The starting design was a 125-residue nanobody set against a RelE/ParE family toxin from a type II toxin-antitoxin system of Hyphomicrobiales. The structures and binding effects described here were all predicted, not measured, and could be mistaken.

Target sequence: MNIRFSNAARRGLKAMPAKDQAAMVAKLIRYTDNGEGDVVKLTDQPGYRLRHGNSRAVFELIDGIYVIKVAHRREVYR

Starting nanobody: QVQLVETGGGLVQAGGSLRLSCAASGRTRQLDALAWFRQAPGTEREFVALINRNGIWVYADSVKGRFVISRDNDKNMAYLQMNSLKSEDTAIYYCGAFDDGKGRKEKSDDDTNYWGQGTQVTVSS

This is the structural model for those sequences.
């Protein structure tokens, strides 16, 4: 039900084309809704990563989804 | 293939309200999310709100508390109730639709996106 975005995640989303921004949001909601999506658990830190094209969303499952950042795949490492 | 038509735009005074409608037709059974975006002159199209088929929603911070997205799955309609309108809400509002990846075990990353022609909302001070 709840999906929240950090300031960094909001900036990362706004940097994407509108269609990719919407697709990323829709995929995050679908994962919350039924567990479907290209999601992996991170090994070296808490949280999860969802893929959309060349973009990644890093999030935690805390009272819904808390999206920590959204970035290009190269920039999301570390 | 999905077609989207927005209606409900118009001229309204600041503080007023408008309700936008988005009608989807065609192969609508695969639609998962319906969304509203807007674009003011000289700016990039920005996200406003999104609602999935189960009624789960997300709003942009700039409209949270003022705009309400809803949908009617039987009619393939999405609505955007816009309250407490401000001059900065002036824009062309676009409806977008996003597929659910072809049902249950679809493995392909489906980013088929459909867009309407837009409807103008003008908020006068």

Residues are numbered sequentially along each chain, not by an antibody scheme. The nanobody lay along a target helix, with its framework residues F37, R45 and W115 around the target's A18, K19 and A22. From CDR2, L50, I56 and V58 covered a hydrophobic patch including target V25 and I29, while N52 and N54 hydrogen-bonded to target D33. At the edges, binder D32 and D61 formed salt bridges with target R30 and R10, respectively. Each candidate was compared with the best design so far, called the reference.

The first candidate made two changes in CDR3, F98I and E106D. F98 had rested on target A22, while E106 had no stable contact. The pair was expected to enhance affinity and became the reference. I98 reached both A22 and A26 of the target, and D106 remained uninvolved. A compact, branched side chain may suit this flat, alanine-rich surface, although neither change was tested alone.

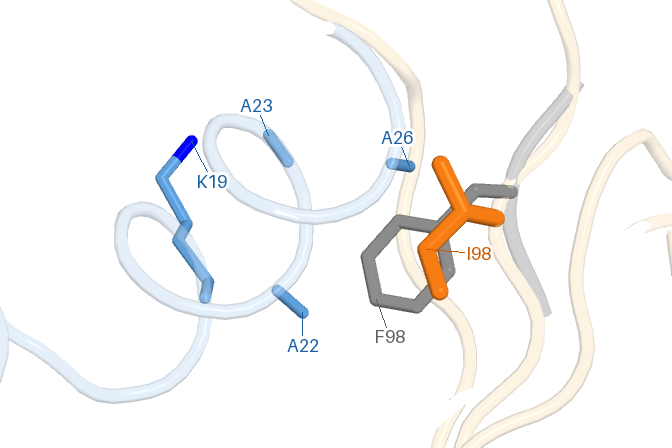
F98I beside target A22 and A26, with the old side chain gray, the new one orange and target residues blue. Dashes in these pictures mark polar contacts in a single prediction; a bond that most other predictions lack is treated as absent in the text.

Next came L50S, at a leucine covering target V25 and A26, and D99S, at an aspartate grazing target R30. The calculation showed no clear preference, so the reference stayed. S50 only brushed the helix and S99 had no lasting contact, but binder A33 now packed against target A26, perhaps compensating.

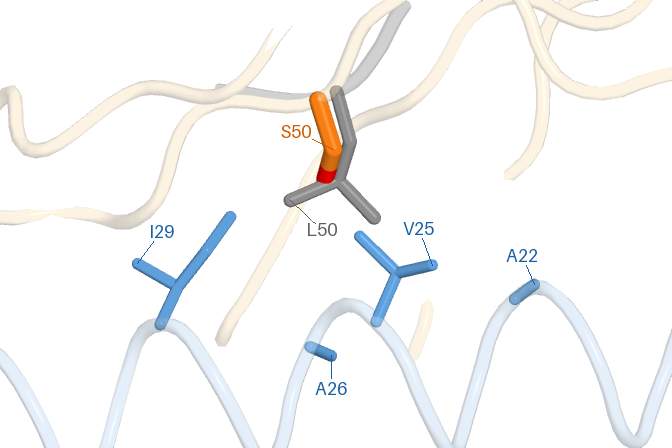
L50S near target A22, V25, A26 and I29.

Another candidate combined I56P, D110N and N113D. I56 had lain on target I29 and D33, D110 had skimmed target K27, and N113 had leaned on target K19. This was expected to hurt. No reliable binding arrangement emerged, so there were no new contacts to read, but proline may have distorted CDR2.

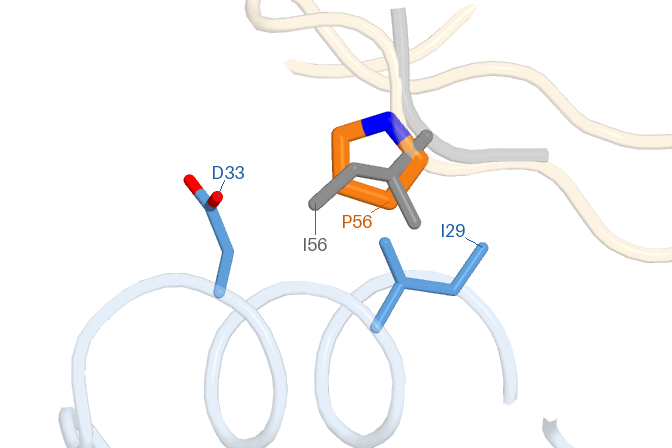
I56P near target I29 and D33.

L50P, D100P and D111S then replaced the leucine over target V25 and A26, an aspartate at the fringe of target R30, and another salt-bridged to R30. The calculation strongly disfavored them, and the nanobody could not be placed with confidence. Proline at 50 could plausibly disrupt a strand beneath the interface, and S111 also gave up a charge pairing.

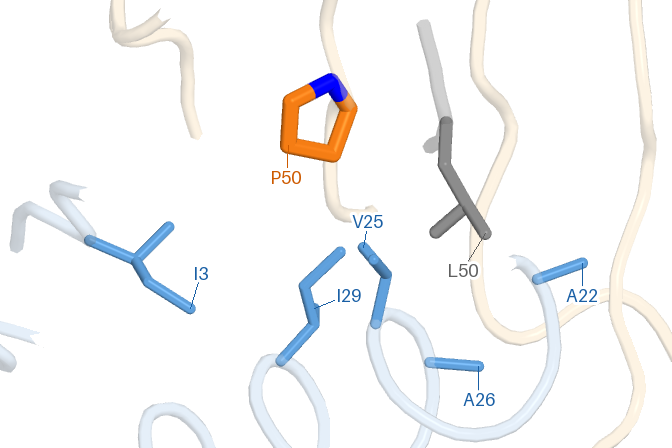
L50P near target V25, A26 and I29.

D32E, D110N and D111K altered both binder aspartates paired with target R30, plus the one near target K27. The set was expected to reduce affinity, and its binding position was uncertain. Putting lysine where an acid had faced arginine may have turned attraction into repulsion.

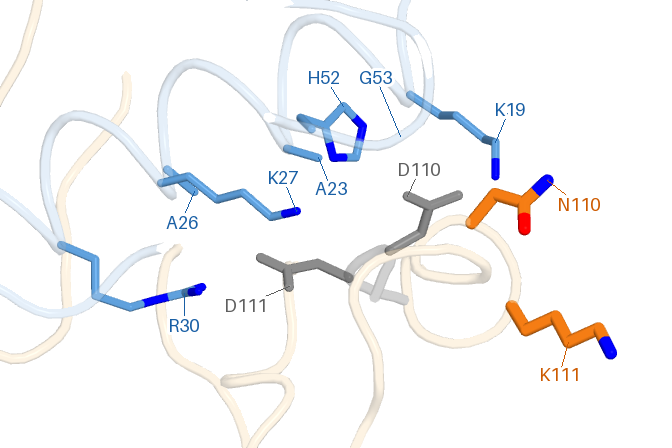
D111K and D110N, laid onto the reference pose, near target K27 and R30.

The following candidate carried I56K, at the residue over target I29 and D33, and K102R, at a lysine paired with target E36. Predicted affinity was essentially unchanged. K56 kept its packing, reached target M1 and formed a salt bridge with D33. R102 held on to E36 but sat near the positive target R30, so the electrostatic gains and costs may have cancelled.

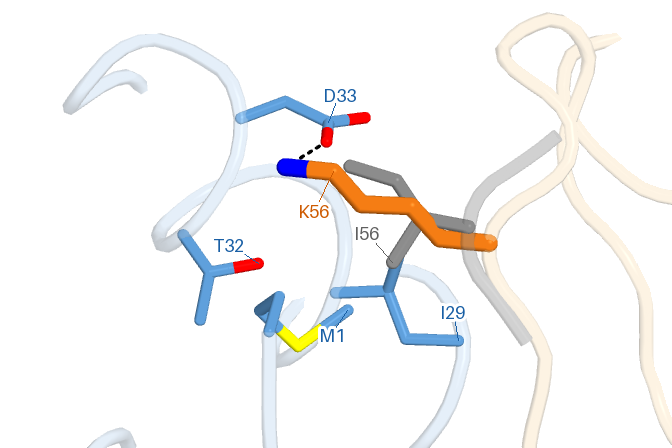
I56K beside target M1, I29 and D33.

A33L enlarged a binder alanine just touching target A26, and N52K replaced the asparagine that packed on target I29 and hydrogen-bonded to target D33. Together they were expected to hurt badly. No dependable complex was modelled. Lysine might seem a good partner for D33, but both larger side chains may have lacked room against the helix.

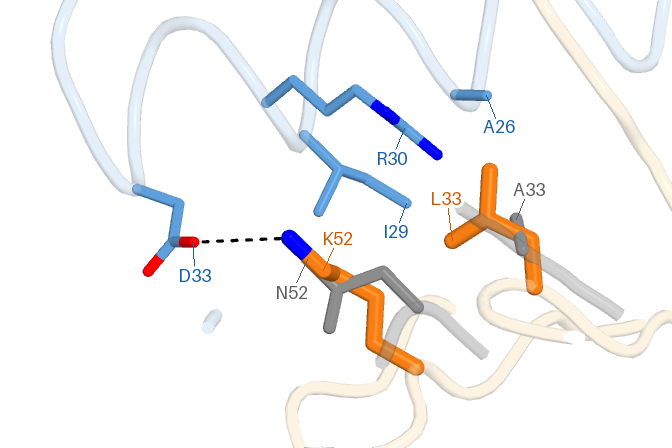
N52K and A33L near target A26, I29, R30 and D33.

Then came V58L, D99R and D110N. V58 had nestled among target I3, F5, V25 and I29, while the aspartates lightly met target R30 and K27. This candidate was heavily disfavored by the calculation and had no trustworthy placement. Losing two acids and adding an arginine beside a positive surface was a likely cost, and the leucine's share was unclear.

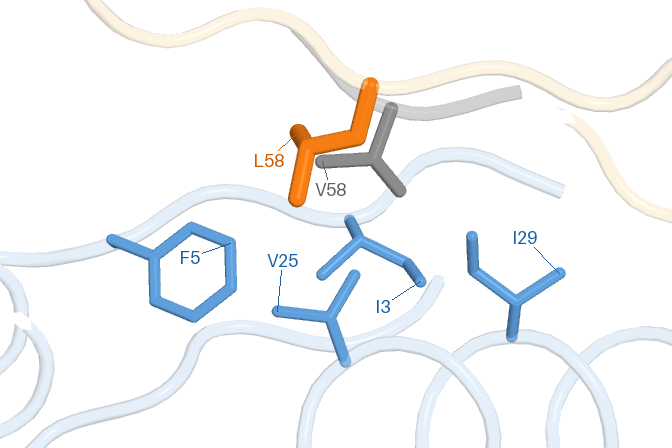
V58L near target I3, F5, V25 and I29.

N52Q, I98V and D99N were all conservative changes, at the hydrogen bond to target D33, the contact with target A22 and A26, and the edge of target R30. They were expected to reduce affinity, with the binding geometry left unresolved. Glutamine's extra length may have spoiled a hydrogen bond that suited asparagine.

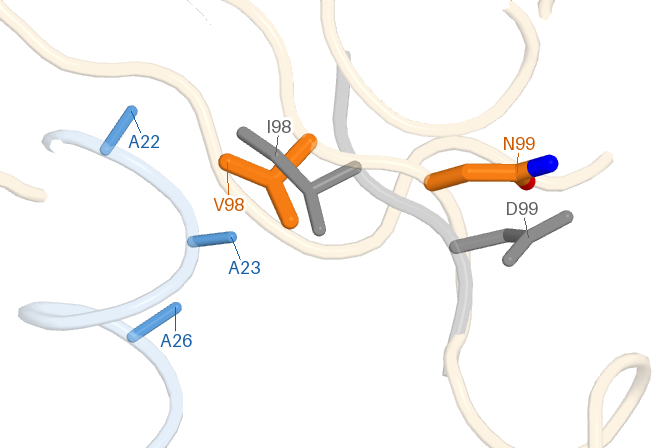
I98V and D99N near target A22, A23 and A26.

D109N neutralized a residue with no persistent contact, while D111E lengthened the acid paired with target R30. The pair was expected neither to help nor to hurt. N109 grazed target K27, and E111 bridged to both K27 and R30. Keeping the negative charge appeared acceptable, but the added salt bridge brought no evident benefit.

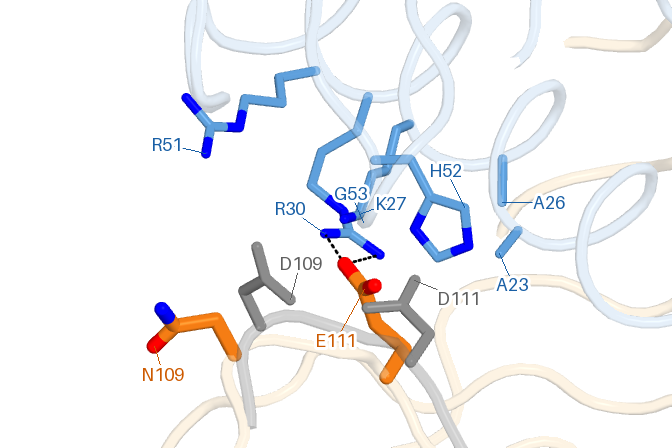
D111E and D109N near target K27 and R30.

The next candidate brought together I56L, V58F and N113D. The old residues had covered target I29 and D33, the patch around target F5 and V25, and target K19, respectively. The calculation favored this set, and it was carried forward as the reference. L56 lay on target M1 and I29, F58 packed on F5 and V25, and D113 lost steady contact.

The framework contacts shifted too: binder F47 settled on target Q21 and A22, and binder F37 traded Q21 for K19, while L50 left V25. An aromatic ring at 58 may have seated the nanobody better, though the three changes could not be separated.

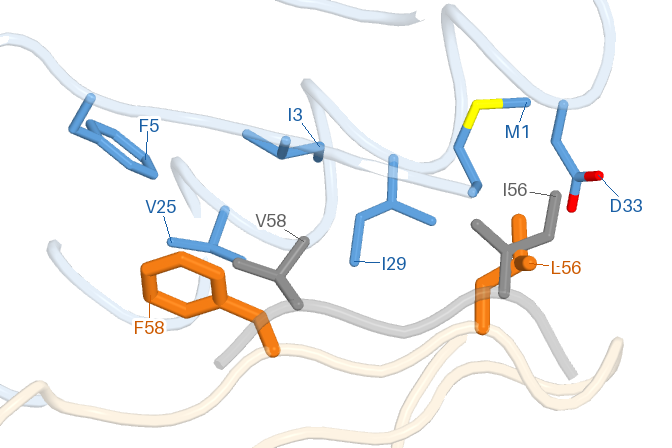
V58F and I56L beside target M1, F5, V25 and I29.

D100P, S108D and T112L followed. D100 had been at the margin of target R30, S108 had no regular partner, and T112 had rested on target K19. The expected effect was about neutral. P100 packed on target A26, K27 and R30, with a backbone hydrogen bond to R30, and D108 paired with K27 and reached target H52 and G53. However, L112 lost contact, as did I98 with A26, D99 with R30 and D110 with K19. The loop seemed to exchange one set of contacts for another.

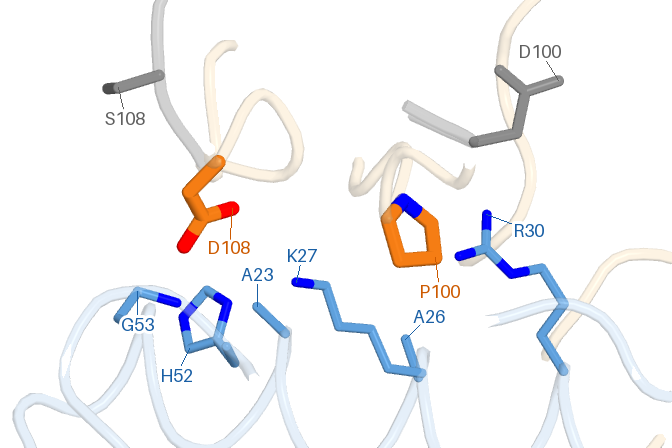
D100P and S108D near target K27, R30, H52 and G53, with the old binder laid onto the new pose.

D100W, K102I and D109Y put hydrophobic side chains in place of the acid near target R30, the lysine paired with target E36, and an unengaged acid. This was expected to hurt. W100 spread over target A26, K27 and R30, but I102 and Y109 found no stable partners. The E36 salt bridge vanished, along with the links from binder D32 and D99 to R30 and from D110 to target K19. Those losses probably outweighed the new packing.

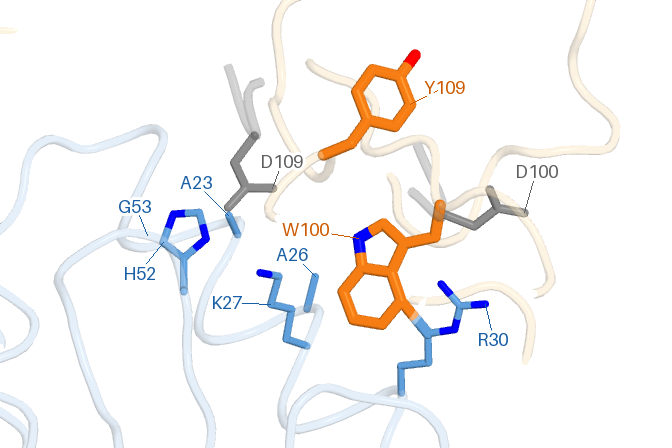
D100W and D109Y near target A26, K27 and R30.

Another candidate joined L50W, W57M and D109W. L50 had been sitting on target A22 and A26, W57 only skimmed target I29, and D109 was free. Affinity was expected to fall sharply, and no convincing complex formed in the model. Tryptophan at 50 was plausibly too bulky for a position so close to the helix.

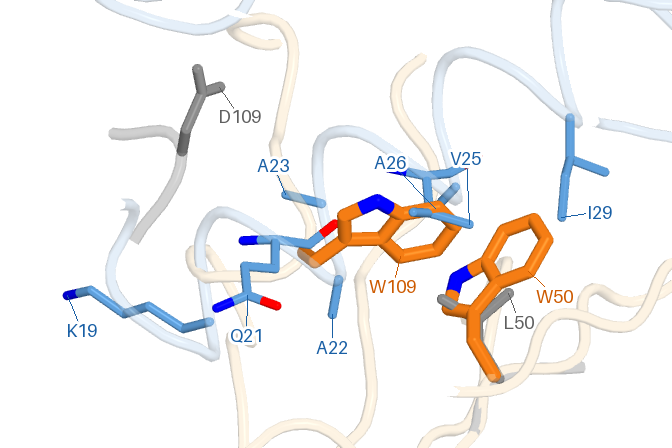
D109W and L50W, laid onto the reference pose, with target K19, A22, V25 and A26.

W57T, K102R and T112Y changed the light contact with target I29, the salt bridge to target E36 and the packing on target K19. The calculation disfavored them by a wide margin and gave no firm placement. Since K102R had been tolerated earlier, suspicion fell on crowding by Y112 or on the loss of W57, which may support CDR2 from within the nanobody.

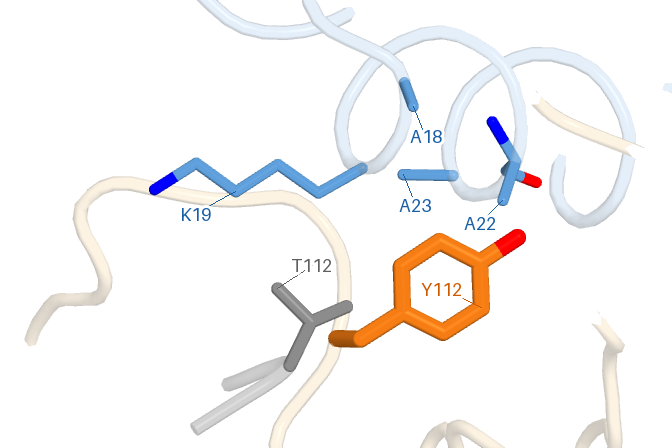
T112Y, laid onto the reference pose, near target A18, K19, A22 and A23.

A35L and D100T altered residues that only just reached target A22 and R30, respectively. They were expected to reduce affinity. L35 did pack on A22, and T100 stayed marginal, but binder I98 lost target A26 and D110 lost its bridge to target K19. The added bulk may have pushed neighboring contacts apart.

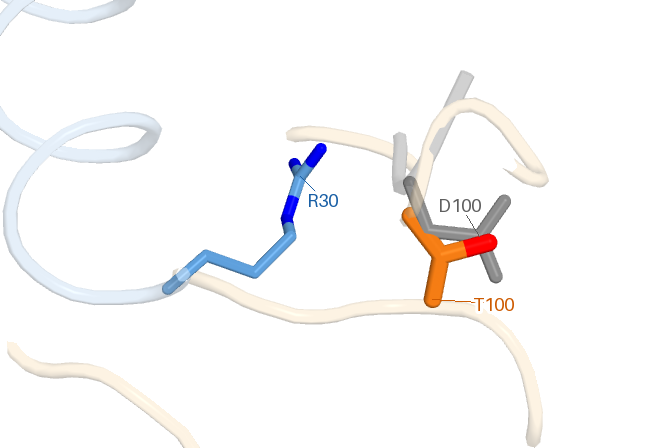
D100T beside target R30.

I98V, D109A and D110A trimmed the residue on target A22 and A26, an uninvolved acid, and the acid paired with target K19. They made little difference to the prediction. V98 covered target A22, A23 and A26, and the new alanines brushed target K27 and H52. Binder S108 gained contacts with K27 and target D38, although binder D106 approached the like-charged D38. Valine thus looked adequate at 98, which pointed to N52Q or D99N in its earlier setback.

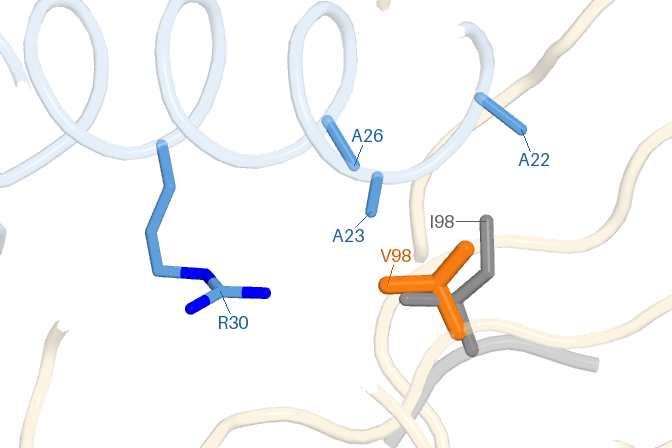
I98V beside target A22, A23 and A26.

F58Y was then combined with S108D and T112L. F58 had packed on target F5 and V25, S108 had no steady partner, and T112 had lain on target K19. The candidate was expected to help and became the reference. Y58 kept the ring's packing and added contact and a hydrogen bond with target R10. D108 remained unengaged, L112 only grazed K19, and binder F37 lost K19. Tyrosine's hydroxyl was the likeliest contributor, since the other two changes had given no net gain alongside D100P.

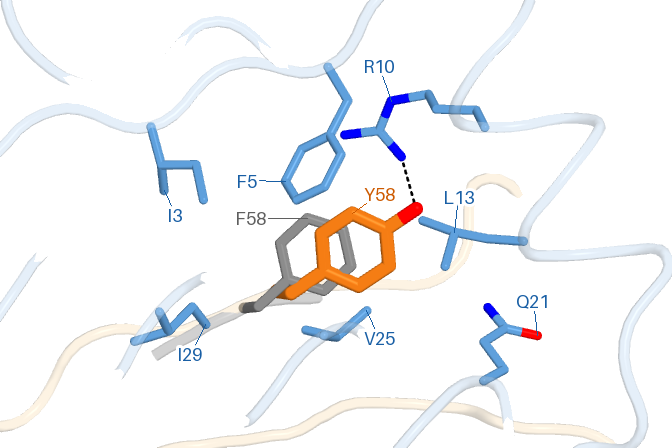
F58Y beside target F5, R10 and V25.

That candidate was the best overall, strongly favored over the start and with a confidently modelled interface. It carried I56L, V58Y, F98I, E106D, S108D, T112L and N113D.

Final nanobody: QVQLVETGGGLVQAGGSLRLSCAASGRTRQLDALAWFRQAPGTEREFVALINRNGLWYYADSVKGRFVISRDNDKNMAYLQMNSLKSEDTAIYYCGAIDDGKGRKDKDDDDLDYWGQGTQVTVSS

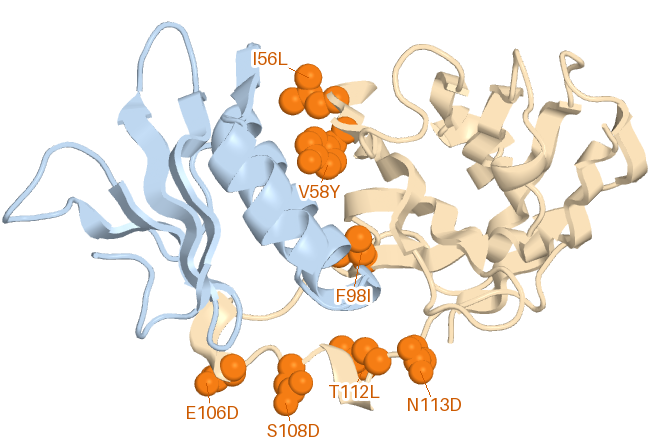
The final complex, with the target pale blue, the binder pale orange and side chains that differ from the start as orange spheres.

Taken together, the predictions favored a close, mostly hydrophobic fit along the target helix. Binder F37, F47 and W115 covered the stretch from target A18 to A22, modest aliphatic side chains at 50 and 98 suited target A22 and A26, and L56 covered target I29. Position 58 did best with tyrosine, packing on target F5 and V25 while hydrogen-bonding to R10, which binder D61 also engaged. Short amides at 52 and 54 suited target D33.

The calculation tended to disfavor candidates with proline at 50 or 56, extra bulk at 33, 35, 50 or 52, a replacement for W57, or new positive charge facing target K27 and R30. Because the changes came in groups, those cautions remained inferences. Extra CDR3 contacts offered little predicted benefit when they came at the expense of existing ones.